User: How can a nanobody grip a site made of alanine-rich helices, scattered charges and a proline-rich loop, with so few large hydrophobic side chains to hold? The target is subunit IIB of a PTS mannose/fructose/sorbose transporter from Gemmatimonadota.

Target sequence: MSIDLVRVDERLIHGQVVVGWGERLRPQRYVVADDELAGSAWEQELYALAAPPDAEVAFVPVSEARARLAEWRADDRVTFVLLRSVEALCALAEGGGLDGLTVNLGGLHAGEGRREHLPYLHLSPRDEAALDALAAAGVGLEARDLPTSRGVPWREPTPDAGAGAPPPPRGGDGA

Starting nanobody: EVQLVESGGGLVQAGGSLRLSCVASGIISDDDLRAWYRQPPGNERDWVATIIGSSTIYADSVKGRFTVSRDNAKNTLYLQMNSLEPEDTATYYCWDFDEDIWGQGTLVTVSS

Reply: Such a surface offers small nonpolar patches, along with partners for hydrogen bonds and salt bridges. Every verdict on binding here, like every structure, comes from prediction rather than measurement. Residues are numbered sequentially along each chain, not by an antibody scheme.

Initially, binder T50, I52 and I57 in CDR2 cover target C90, A130, A133 and L134. Binder F97 in CDR3 rests against target P125, R126 and A129, while framework tryptophans reach the proline-rich loop.

User: The first step combines L33→A, I57→G, F97→D and D100→L in the binder. What happens?

Reply: The variant is far less likely to bind, by the model, and the starting design stays the incumbent. Binder L33, I57 and F97 originally lie against the target helices, and D100 against target R170, but the variant cannot be placed reliably. Losing so much nonpolar surface is a plausible cause, though no single substitution can be blamed.

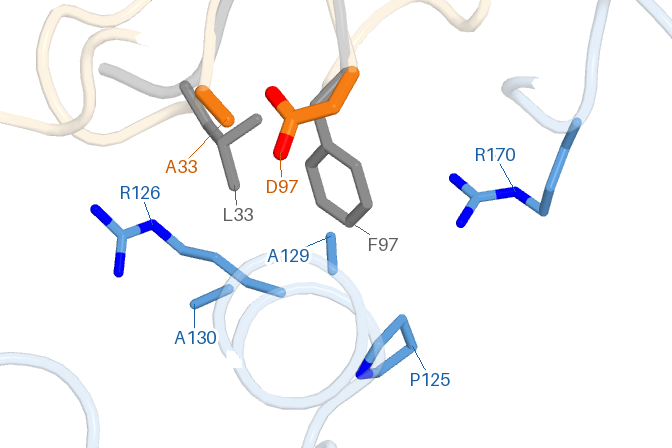
F97→D and L33→A are overlaid on the earlier pose near target P125, R126 and A129, with old side chains gray, new ones orange and target residues blue. The close-ups each come from a single predicted structure, whose polar contacts are dashed; the text counts only contacts that most of the models share.

User: What about Y58→R in CDR2?

Reply: It is predicted to strengthen binding greatly, and it is carried forward. Tyrosine and arginine both merely graze target A137, so the contacts do not explain the gain.

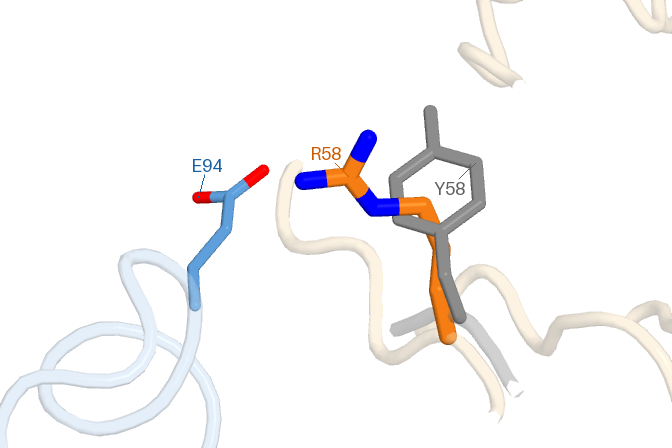
Binder Y58→R is shown with target E94.

User: And D100→N in CDR3?

Reply: This scores far below the incumbent, where binder D100 now forms a salt bridge with target R170. Asparagine only brushes target P166, and the pose shifts. Since the two side chains are similar in size, the lost charge probably matters.

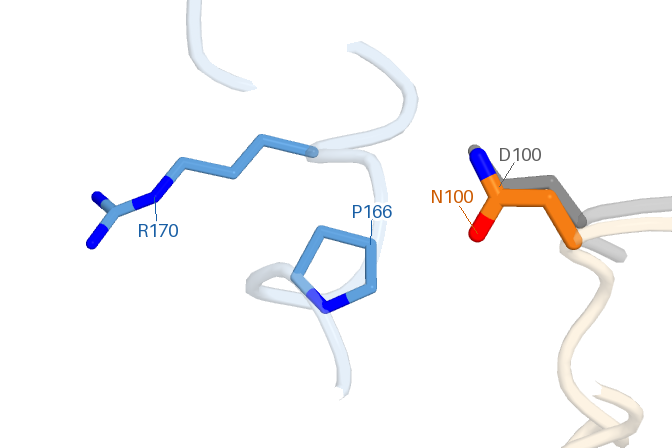
Binder D100→N appears with target P166 and R170.

User: How does I57→L in CDR2 fare?

Reply: The variant is expected to be a stronger binder and becomes the incumbent. Isoleucine contacts target C90 and L134, whereas leucine meets A93, A133 and L134. The pose shifts, and binder W102 gains contact with target P166. Leucine branches farther from the backbone, which may fit these helices better.

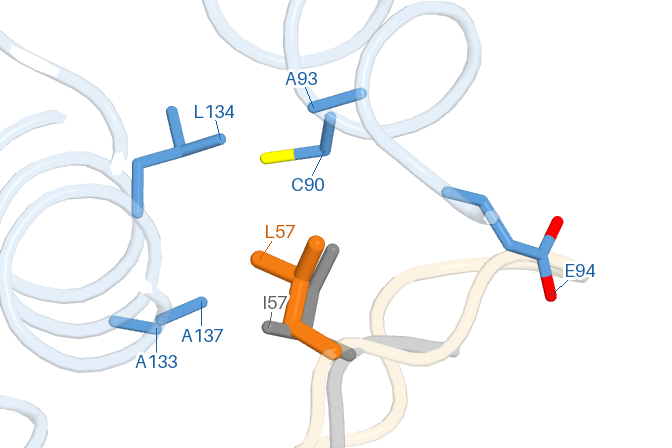
Binder I57→L is shown among target C90, A93, A133 and L134.

User: Suppose D30→E, S55→I, F97→N and D100→N come together.

Reply: Predicted binding is about unchanged, and the incumbent stays. Binder position 30 has no lasting contact either way. I55 adds target E94 to serine's contacts with C90 and A91. N97 only skims the patch that phenylalanine covers, and N100 loses a faint contact with target P166. Elsewhere, binder L33 gains target R126 and A130, and binder I52 gains E87, so gains and losses may cancel.

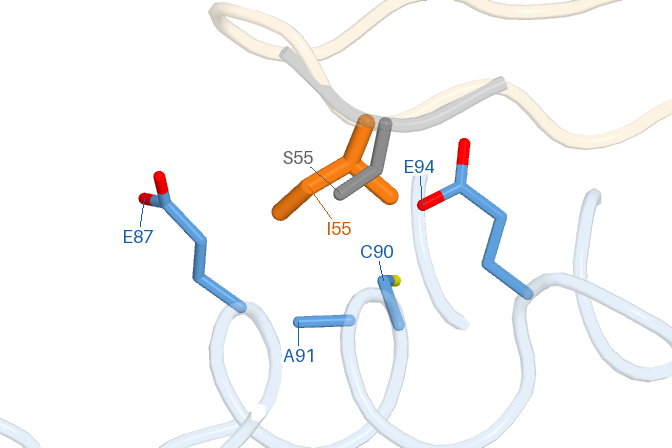
Binder S55→I appears with target E87, C90, A91 and E94.

User: What does D100→N do alone on this incumbent?

Reply: It is predicted to weaken binding and is dropped. Here aspartate just grazes target P166, and asparagine has no persistent contact. No salt bridge is at stake in this pose, though longer-range attraction might still favor the charge.

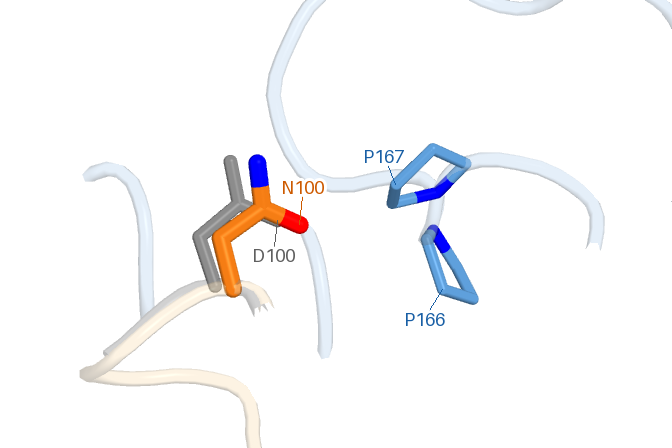
Binder D100→N is drawn with target P166 and P167.

User: How about T50→S, I52→V, G53→V and S55→D, all in CDR2?

Reply: That step scores far below the incumbent. Binder positions 50, 52 and 55 leave target C90, A91, A130 and A133 for a different pose near G15 and V19. Position 53 loses its light touch on target E87 and R126. Trimming two packing side chains while adding charge near target E94 may spoil the original fit, but the effects cannot be separated.

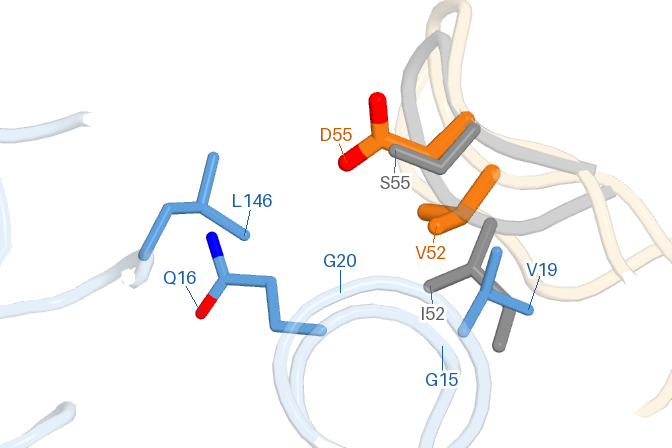
I52→V and S55→D are shown near target G15 and V19, with the old binder laid onto the new pose.

User: And S55→G by itself?

Reply: A weaker binder is expected, so serine stays. It sits against target C90 and A91, while glycine makes only glancing contact with those and E94. Binder L57 gains target A137, apparently too little to offset the missing side chain or a more flexible loop.

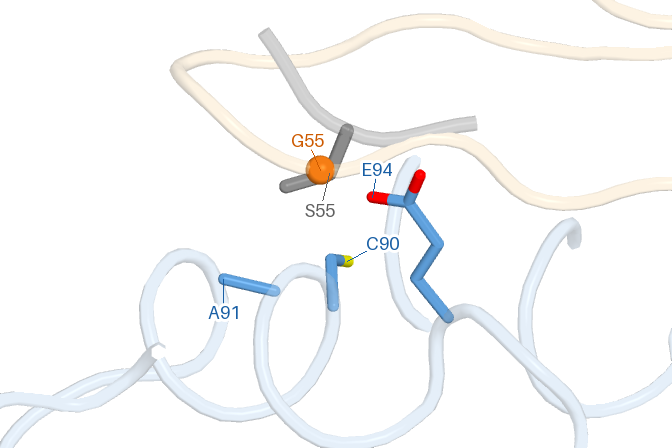
Binder S55→G appears beside target C90, A91 and E94.

User: What follows from T50→V?

Reply: Binding is predicted to weaken sharply, and the substitution is discarded. Binder T50 rests on target A133, but with valine no dependable pose emerges. The two have nearly the same shape, which suggests that the hydroxyl matters, although the contacts show no partner for it.

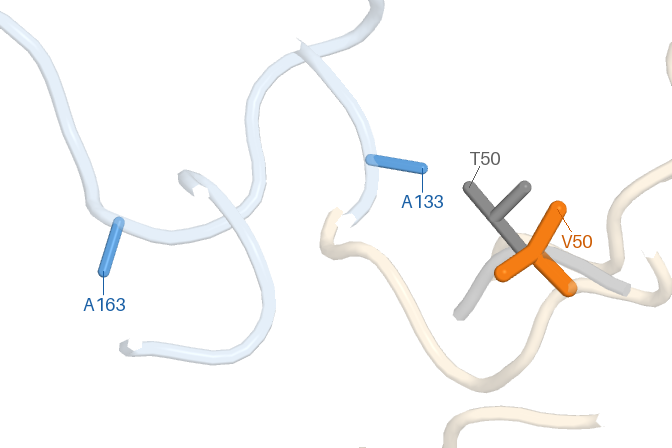
Binder T50→V is shown with target A133 and A163.

User: Take D32→L, I52→V, R58→N and F97→Y together.

Reply: By the model, this variant is much less likely to bind than the incumbent. In CDR1, binder D32 lies near the like charge of target E87, whereas L32 makes a backbone hydrogen bond to target R126. V52 keeps target C90 and A130, N58 still grazes A137, and Y97 keeps phenylalanine's contacts while hydrogen bonding to the target P125 backbone. None of that explains the drop. Losing R58 is a suspect, given its earlier benefit, but this step does not isolate it.

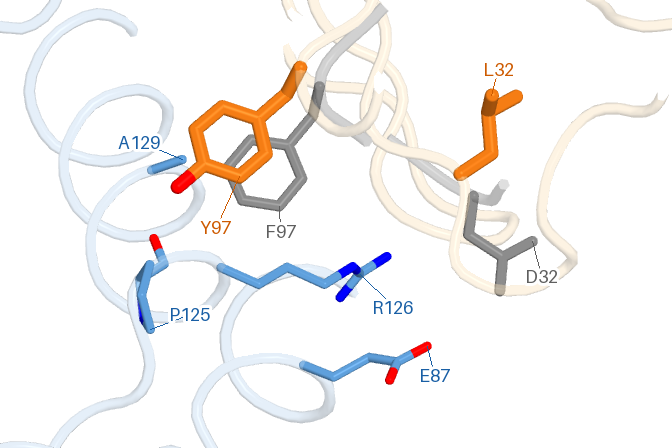
Binder F97→Y and D32→L appear with target E87, P125, R126 and A129.

User: What about R34→M, S55→T, F97→H and D98→E?

Reply: The combination is predicted to strengthen binding, and all four enter the incumbent. Binder T55 keeps target C90 and A91 and adds E94. H97 retains the ring's packing and hydrogen bonds to the target P125 backbone. E98, a carbon longer than aspartate, forms a salt bridge with target R126 where D98 has no stable contact. Position 34 in CDR1 stays off the interface, while binder L33 gains target A130 and binder I52 gains E87. The new polar pairings plausibly help, but the credit belongs to the set.

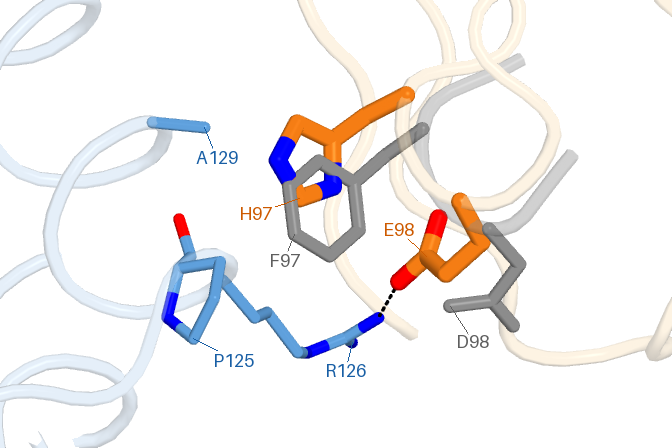
Binder F97→H and D98→E are drawn with target P125, R126 and A129.

User: How does L57→D do?

Reply: It scores far below the new incumbent. Leucine nestles among target C90, A93, A133 and L134, and the aspartate variant has no trustworthy placement. Burying a charge in that nonpolar patch is probably costly.

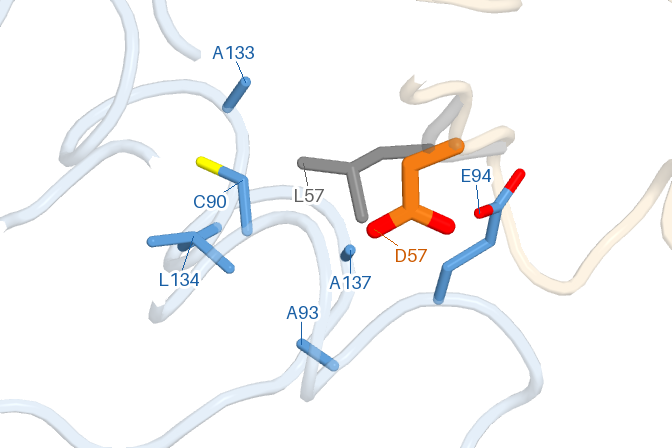
L57→D is overlaid on the earlier pose among target C90, A93, A133 and L134.

User: And L57→F?

Reply: The model expects a much weaker binder, so leucine stays. Its contacts with the target helices give way to an uncertain pose. Phenylalanine is hydrophobic too, but its rigid ring may be too bulky here.

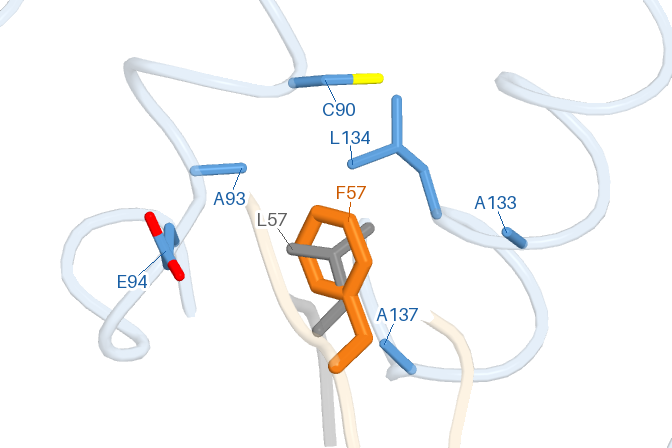
Binder L57→F is shown with target C90, A93, A133 and L134.

User: What does D32→Y do?

Reply: It makes binding less likely, by the model, and is not kept. Aspartate lightly touches target R126, while tyrosine finds no regular partner, and binder W102 loses target P167. Either loss could contribute.

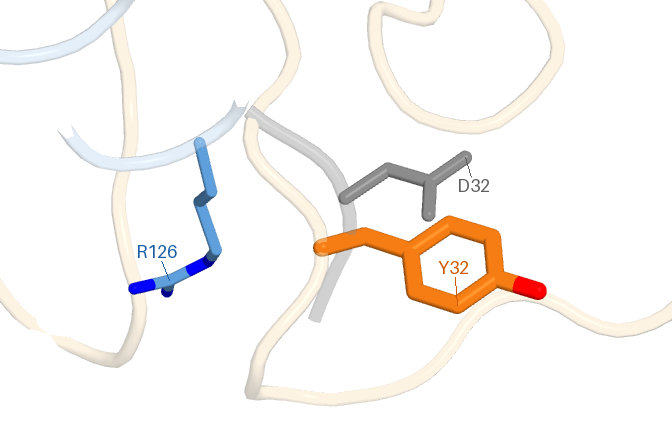
Binder D32→Y appears with target R126.

User: And L57→A?

Reply: This is predicted to weaken binding greatly. The variant has no reliable pose, probably because a methyl group cannot span target C90, A93, A133 and L134 as leucine does.

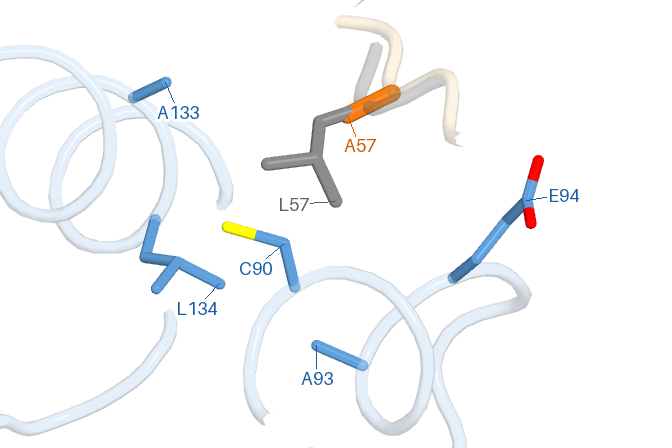
L57→A is overlaid on the earlier pose beside target C90, A93, A133 and L134.

User: Which design comes out best overall?

Reply: It is the incumbent carrying R34→M, S55→T, I57→L, Y58→R, F97→H and D98→E. It is expected to be a far stronger binder than the start, and its interface is modelled with confidence.

Final sequence: EVQLVESGGGLVQAGGSLRLSCVASGIISDDDLMAWYRQPPGNERDWVATIIGSTTLRADSVKGRFTVSRDNAKNTLYLQMNSLEPEDTATYYCWDHEEDIWGQGTLVTVSS

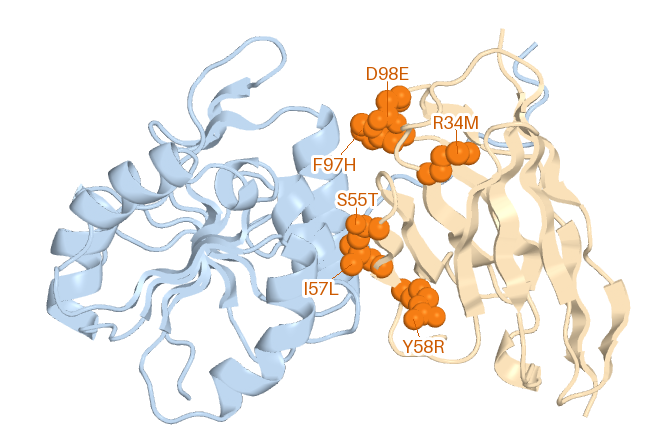
The whole final complex shows the target in pale blue and the binder in pale orange, with side chains that differ from the start as orange spheres.

User: So what does this target want from a binder?

Reply: The predictions favor a closely fitted CDR2 against the helices. Leucine is the best residue tried at binder position 57, supported by T50 on target A133 and I52 on target C90 and A130. Binder position 55 does better with a side chain, and T56 hydrogen bonds to target E94. Arginine is strongly preferred to tyrosine at 58, for reasons the contacts leave open.

Around that core, the favored design puts a hydrogen-bonding ring at binder position 97 beside target P125, and acidic D31 and E98 against target R126. Binder W47 covers helical alanines, while Y37, W95 and W102 line the proline-rich loop.

In the binder, the predictions argue against aspartate, a bulky ring or a tiny side chain at 57, valine at 50, glycine at 55, tyrosine at 32, and swapping D100 alone for asparagine.